# Fitting a minibinder to an HPt domain

The surface covered by the binder is mostly helical, with nonpolar side chains lying among glutamates and arginines. It belongs to an HPt domain-containing protein from Clonostachys, and a 71-residue minibinder lays two helices against it. Every structure and outcome here is computed, and none rests on a binding measurement.

Target sequence: MATKASEKCAKQVLNIQVFDQILEMDEDPVQREFSSEIVLSFFEETQKVLASMEEEVEQANFPTLACLGERVRGSAATLGLEKVSESGRKIHCFGFRRTEDGSSHEGDDRLSLGRIRSEIAVMRHELVQARKTLNDVYELKGNGKEDESKD

Starting binder: QSAFFFFIEQLIEILHKHGMKSSPERAKREIKRFRRFFKRFIDEDDDDDGEEDIREIDEMMDEIMEEVEEQ

Here is the predicted structure of the unmutated complex.
Amino acid sequence: MATKASEKCAKQVLNIQVFDQILEMDEDPVQREFSSEIVLSFFEETQKVLASMEEEVEQANFPTLACLGERVRGSAATLGLEKVSESGRKIHCFGFRRTEDGSSHEGDDRLSLGRIRSEIAVMRHELVQARKTLNDVYELKGNGKEDESKD
Amino acid sequence: QSAFFFFIEQLIEILHKHGMKSSPERAKREIKRFRRFFKRFIDEDDDDDGEEDIREIDEMMDEIMEEVEEQ
Repeated sequence: MATKASEKCAKQVLNIQVFDQILEMDEDPVQREFSSEIVLSFFEETQKVLASMEEEVEQANFPTLACLGERVRGSAATLGLEKVSESGRKIHCFGFRRTEDGSSHEGDDRLSLGRIRSEIAVMRHELVQARKTLNDVYELKGNGKEDESKD
Repeated sequence: QSAFFFFIEQLIEILHKHGMKSSPERAKREIKRFRRFFKRFIDEDDDDDGEEDIREIDEMMDEIMEEVEEQ
């Protein structure tokens, strides 16, 4: 088996074709004030969502967990953060008490909550990797933009 | 409202701030690019509420354009 590209399109930490559309909104491609503010706002808000998910999973609040998952799925997709977006999709599905592919109902709430807890931990890791990747992008394209927030 | 809509509103606030610091010509280009960007994500969502969201976003963008032109 030699066709690694044909396996399935693996989710990327950053889909640069999507993210380049954000970068093109900047009028100053050296400073990139607009796109960098978008990125910083995304991480700030998503860290708040992650903290809320950690609280809501212990309260078994399925409707809120599904809503939070969908919110992260959408915002991450707009930036091209495919792994974070996929984790949001999974939490949304598990919040509706469905299996990972959405095809069946899961009748055991403990399983659904366990899957959500696991995916929250995965998302936390994915957010660390996304931040590193985006910092590298700004170092290559904009040079000199320091992290002004330590999220 | 869709999940994209909450994030898009945040992006509009950022765009508004940058547009007020720009010339009217730059602000118009930024607004046009943003409308195309937003429409692409609404179309991908397949949400029946997409037309309502587009109209609401267009109203916000028109308000920003008026403010930019008044400075």

Each trial mutates the binder and is compared with the running best, initially the starting design.

## Trial 1: F4T/F6Y/I14N

The predicted effect of F4T/F6Y/I14N is neutral, and the starting design stays. In the binder's first helix, Thr4 and Tyr6 only graze the target where phenylalanines packed. Asn14 keeps isoleucine's contacts with target Phe34, Glu37 and Ile38 and adds a hydrogen bond to that phenylalanine's backbone, which may offset the lost packing.

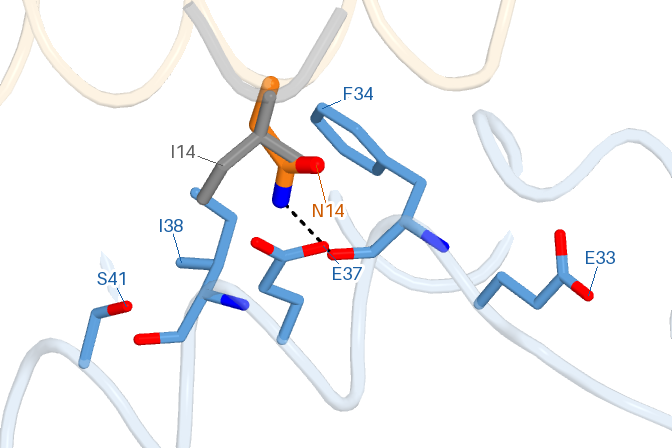
I14N beside target Phe34, Glu37 and Ile38, with the old side chain gray, the new one orange and target residues blue. Each close-up shows one of several predicted models, with close polar atoms joined by dashes; the text counts only contacts that most of the models share.

## Trial 2: A3L/L11V/K17P

A3L/L11V/K17P comes out far behind in the prediction, with no reliable placement on the target. Previously, binder Ala3 touched target Glu70, Leu11 packed against target Ile38, and Lys17 paired with target Glu37. Proline removes that charge and tends to break helices, making it a plausible but unproven culprit.

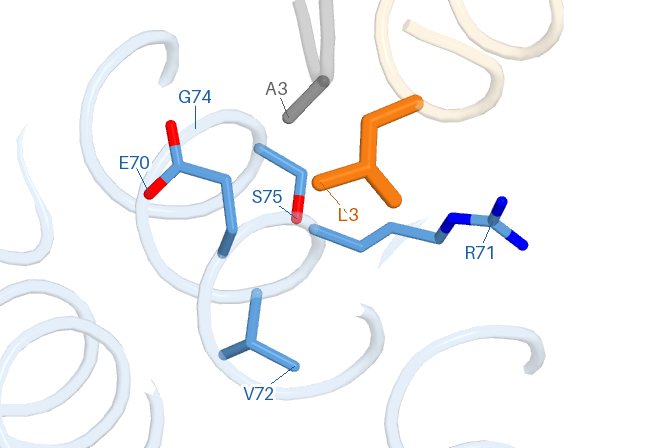
A3L laid onto the earlier design's pose, near target Glu70 and Arg71.

## Trial 3: F4V/K21R/E30L/F41V

F4V/K21R/E30L/F41V is predicted to stabilize the complex greatly and becomes the running best. In the binder's second helix, Glu30 sat near the like-charged target Glu27; Leu30 instead packs against target Met25 and Phe34. Binder Arg21 forms a salt bridge to target Glu33, where lysine had no lasting partner. The smaller Val4 keeps target Gly74 but lets go of Thr78, which Val41 still touches. Better charge matching probably helps, though no mutation is isolated.

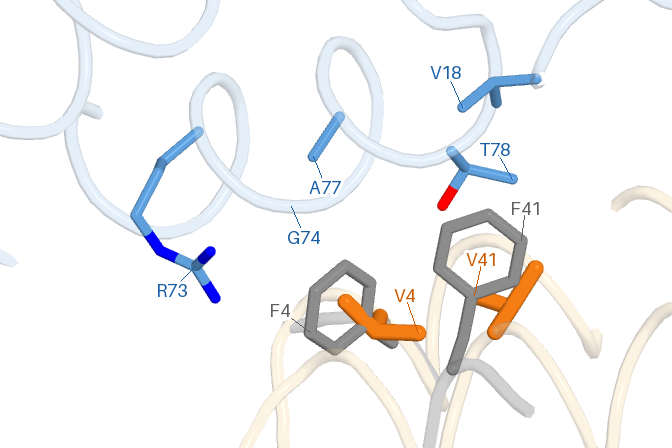
F4V and F41V near target Gly74 and Thr78.

## Trial 4: A3L/F7Y/I14H/H18W

For A3L/F7Y/I14H/H18W the predicted effect is strongly negative, and the binder's position becomes uncertain. Binder Phe7 had nestled among target Phe42, Ser75, Thr78 and Leu79, where an added hydroxyl may not fit. The other mutations disturb contacts around target Glu70 and Phe34, so the cause remains open.

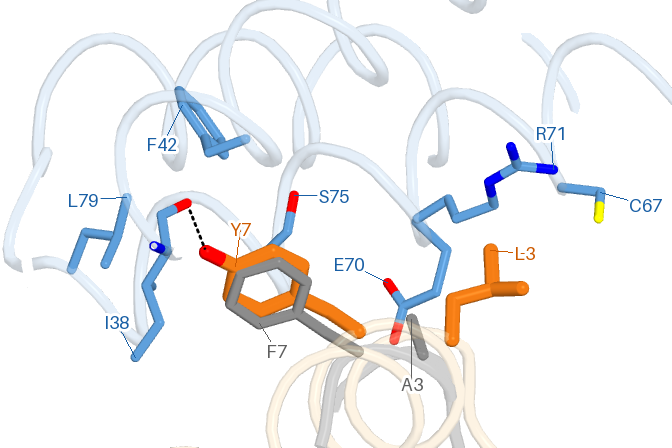
F7Y and A3L with target Phe42, Glu70, Ser75 and Leu79.

## Trial 5: L15N/L30I/R40S

L15N/L30I/R40S is predicted to destabilize the complex severely, leaving no dependable pose. Both binder leucines had packed against target Phe34, and binder Arg40 had hydrogen-bonded to target Gln21. Polar asparagine may cover an aromatic ring poorly, and serine is probably too short to replace arginine.

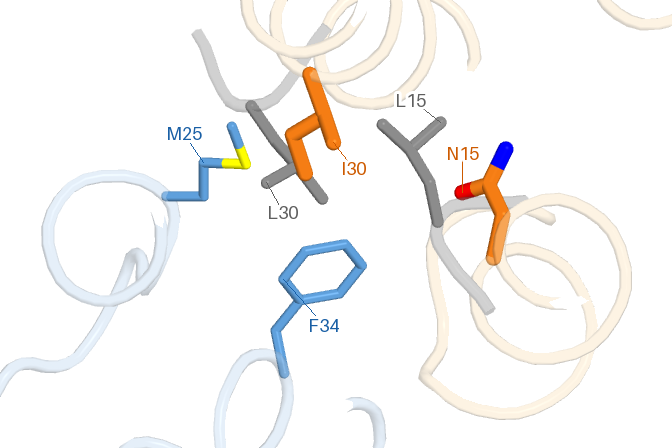
L30I and L15N next to target Met25 and Phe34.

## Trial 6: Q10M/L11F/I14A

Q10M/L11F/I14A falls far behind in the prediction. Binder Met10 gains packing against target Ser41 and Phe42, Phe11 shifts from target Ile38 to Met25 and Phe34, and the smaller Ala14 keeps its neighbors. However, both binder valines at 4 and 41 lose their contacts, and His18 loses its hydrogen bond to target Glu37. Redistributing bulk may change how the helices sit.

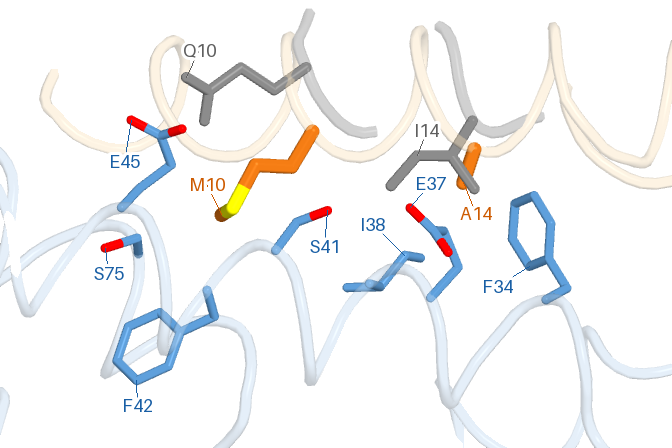
I14A and Q10M among target Phe34, Ile38, Ser41 and Phe42.

## Trial 7: F6H/R26P/D47G

With F6H/R26P/D47G the predicted effect is positive, and all three are carried forward. Binder His6 still touches target Arg71, Pro26 still touches target Glu27, and loop position 47 stays off the interface. The contacts do not explain the gain, although proline can suit the beginning of a helix, where Pro26 sits.

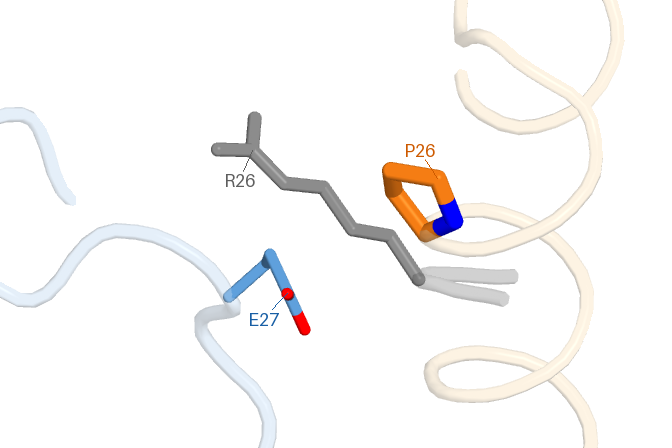
R26P beside target Glu27.

## Trial 8: L11I/L30Q/F34L/D45N

L11I/L30Q/F34L/D45N comes out about level in the prediction and is not kept. Binder Ile11 preserves the contact with target Ile38. Gln30 trades packing for a hydrogen bond to the backbone of target Met25, while Leu34 reaches both Met25 and Phe34 of the target, perhaps compensating. Binder Asn45 forfeits a salt bridge to target Arg73, and Arg33 loses its bridge to target Glu27.

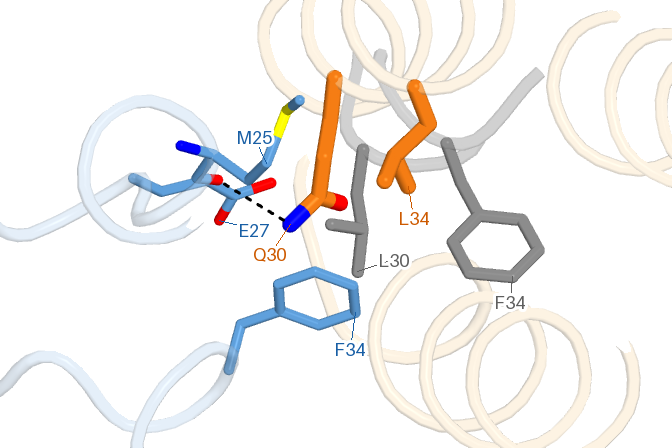
L30Q and F34L near target Met25, Glu27 and Phe34.

## Trial 9: F34V

F34V alone has essentially no predicted effect, so the running best stands. Binder Val34 keeps the contact with target Met25 and also touches target Phe34. A smaller nonpolar side chain appears sufficient here.

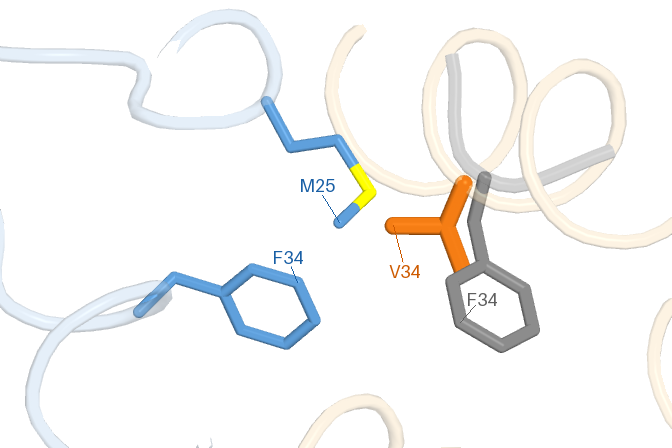
F34V facing target Met25 and Phe34.

## Trial 10: A3Y/F7L/P26K

A3Y/F7L/P26K is predicted to destabilize the complex sharply, and no trustworthy pose emerges. The binder loses both Pro26 beside target Glu27 and the ring that contacted target Phe42 and Leu79. As in trial 4, replacing Phe7 coincides with enlarging Ala3, so their effects cannot be separated.

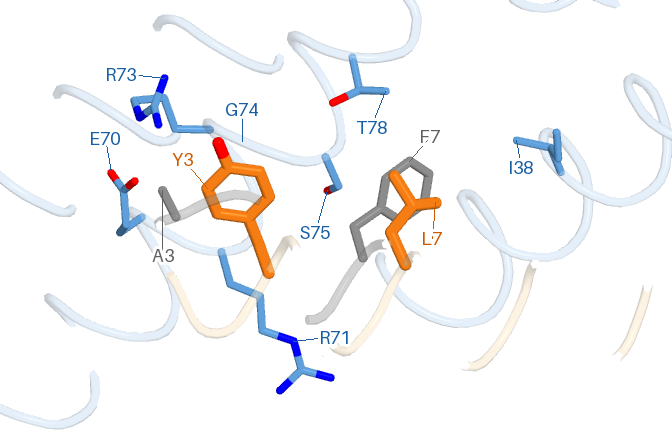
F7L and A3Y near target Glu70, Gly74, Ser75 and Thr78.

## Trial 11: G19A

G19A comes out ahead in the prediction and becomes the running best. Neither residue makes a lasting target contact. Alanine favors helices more than glycine does, so it may steady the binder's first helix between the interface residues His18 and Arg21.

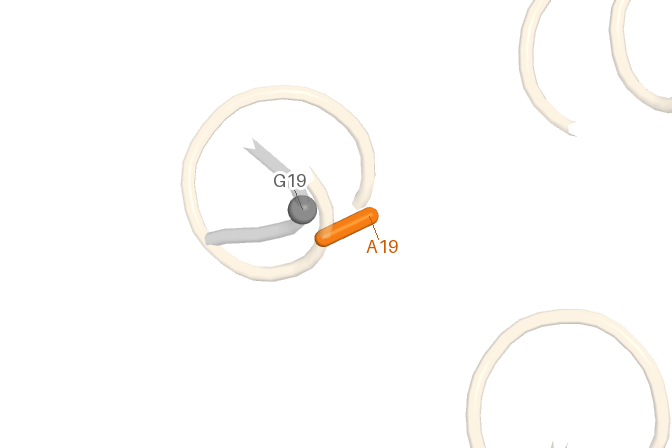
G19A, with no target residue close enough to be drawn.

## Trial 12: I8V/I14L/S22H

The predicted effect of I8V/I14L/S22H is negative. Binder position 8 stays off the interface, and His22, in a loop, gains a hydrogen bond to target Glu33. Leu14 retains only target Ile38, losing Phe34 and Glu37, and binder Lys17 loses its salt bridge to Glu37. Leucine branches farther from the backbone than isoleucine and may fit this spot less well.

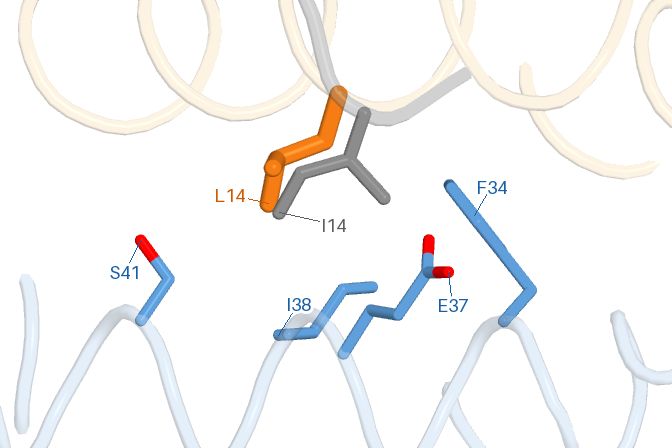
I14L with target Phe34, Glu37 and Ile38.

## Trial 13: H18Y/S22H/F34V

H18Y/S22H/F34V also trails the running best in the prediction. Binder Tyr18 packs against target Glu33 and Phe34 as histidine did, but lacks its hydrogen bond to Glu37, and the Lys17 salt bridge disappears too. Binder His22 bonds to target Glu33, and Val34 packs as in trial 9. Leaving target Glu37 without these partners may be the cost.

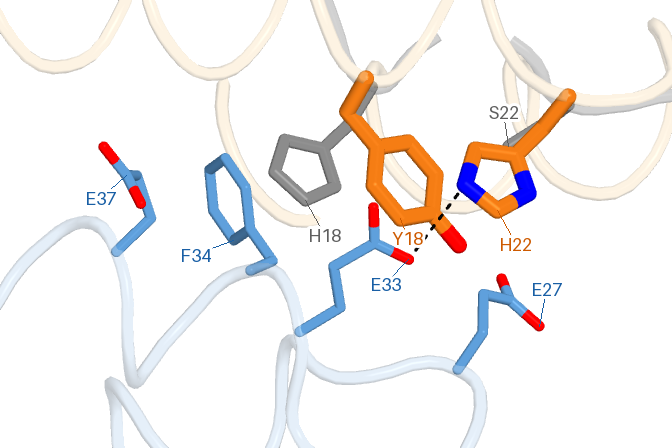
H18Y and S22H near target Glu33, Phe34 and Glu37.

## Trial 14: S22H

S22H by itself leaves the prediction about unchanged and is not adopted. Like serine, binder His22 forms no persistent target contact here. This shifts suspicion in the previous two trials toward the accompanying mutations.

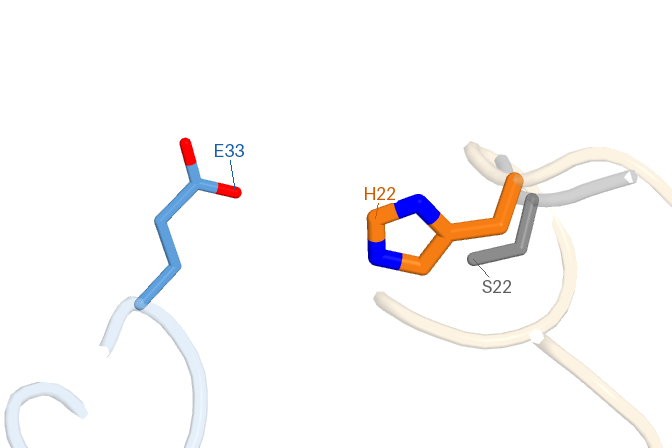
S22H near target Glu33.

## Trial 15: I14L/S22H/F34V

I14L/S22H/F34V is predicted to destabilize the complex. Binder Leu14 again misses target Phe34, and Lys17 again releases target Glu37, although Arg21 now pairs with it. Binder His22 merely brushes target Glu33, while Val34 packs as before. Since S22H and F34V are each neutral alone, I14L is the likeliest cause.

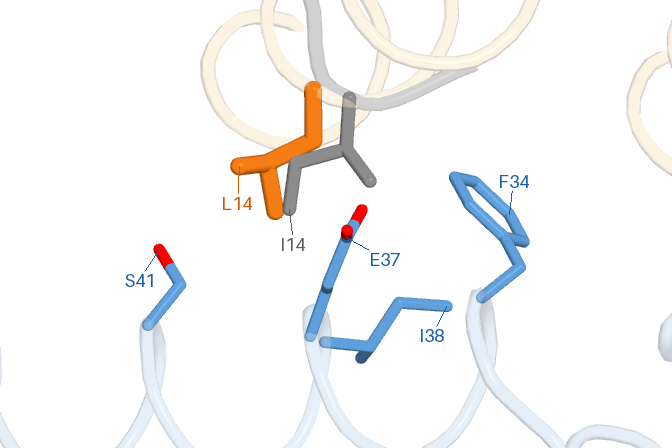
I14L beside target Phe34, Glu37, Ile38 and Ser41.

## Trial 16: L11A/I14L/R36D

For L11A/I14L/R36D, the predicted effect is negative. Binder Ala11 hardly reaches target Ile38, and Leu14 once more lacks target Phe34. Binder Asp36 has no target partner, but nearby Arg33 loses its bonds to target Met25 and Glu27. Thinner nonpolar packing and these lost polar links may both contribute.

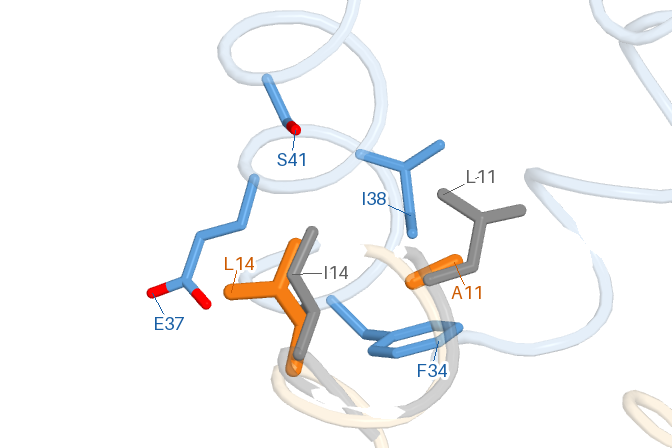
I14L and L11A near target Phe34 and Ile38.

## Trial 17: H6Y/I14M/L15F/R33M

H6Y/I14M/L15F/R33M ends up far behind in the prediction. Binder Tyr6 loses a marginal contact with target Arg71. Met14 exchanges target Phe34 for Ser41, while Phe15 still touches that ring. Binder Met33 packs against target Glu24 and Met25 but cannot reproduce arginine's backbone hydrogen bond or its salt bridge to Glu27. Binder Arg29 loses Glu27 as well, so an uncompensated acidic loop is one possible reason.

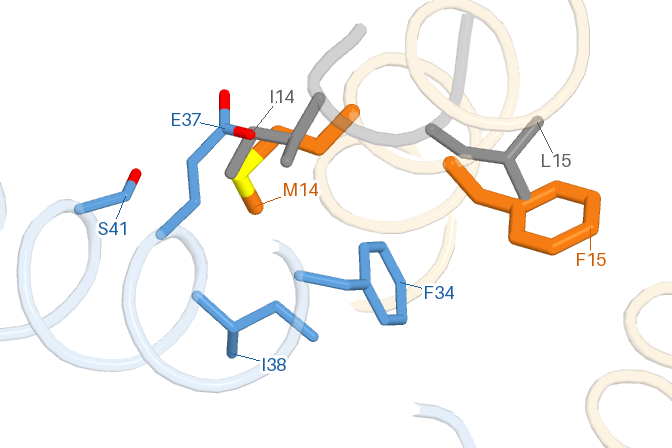
I14M and L15F with target Phe34, Glu37 and Ser41.

## The resulting design

The best design overall comes from trial 11 and carries F4V/F6H/G19A/K21R/R26P/E30L/F41V/D47G. It comes out far ahead of the start in the prediction, with a confidently modelled interface.

Final binder: QSAVFHFIEQLIEILHKHAMRSSPEPAKRLIKRFRRFFKRVIDEDDGDDGEEDIREIDEMMDEIMEEVEEQ

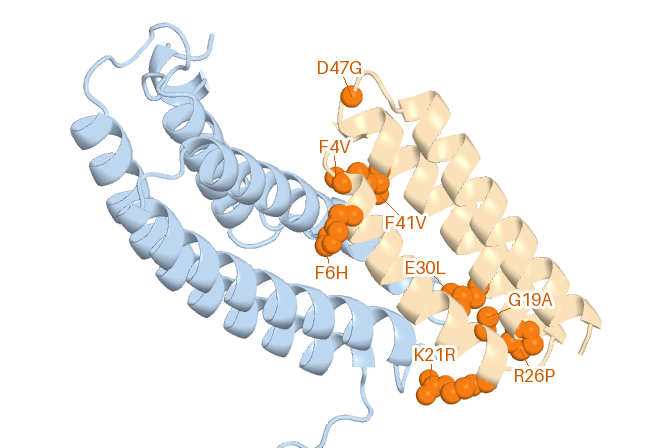
The whole final complex, with the target pale blue, the binder pale orange and side chains that differ from the start as orange spheres.

## What this target wants

The predictions favor a nonpolar center. Binder Phe7 sits against target Phe42 and Leu79, while Leu11, Ile14, Leu15 and Leu30 cover target Ile38 and Phe34. Binder Phe34 and Phe37 meet target Met25. Valine suffices at binder positions 4, 34 and 41.

Around this center, they favor polar partners for the target's glutamates: binder Lys17 and His18 for Glu37, Arg21 for Glu33, and Arg29 and Arg33 for Glu27. Binder Arg40 bonds to target Gln21, and Asp45 pairs with target Arg73, though that pair seems dispensable. Helix-friendly Ala19 helps without touching the target.

The predictions argue against leucine at binder position 14 and, more tentatively, an acid at 30 or proline within the first helix. Replacing Phe7, His18 or Arg33, or enlarging Ala3, also looks risky, although each was tried only alongside other mutations.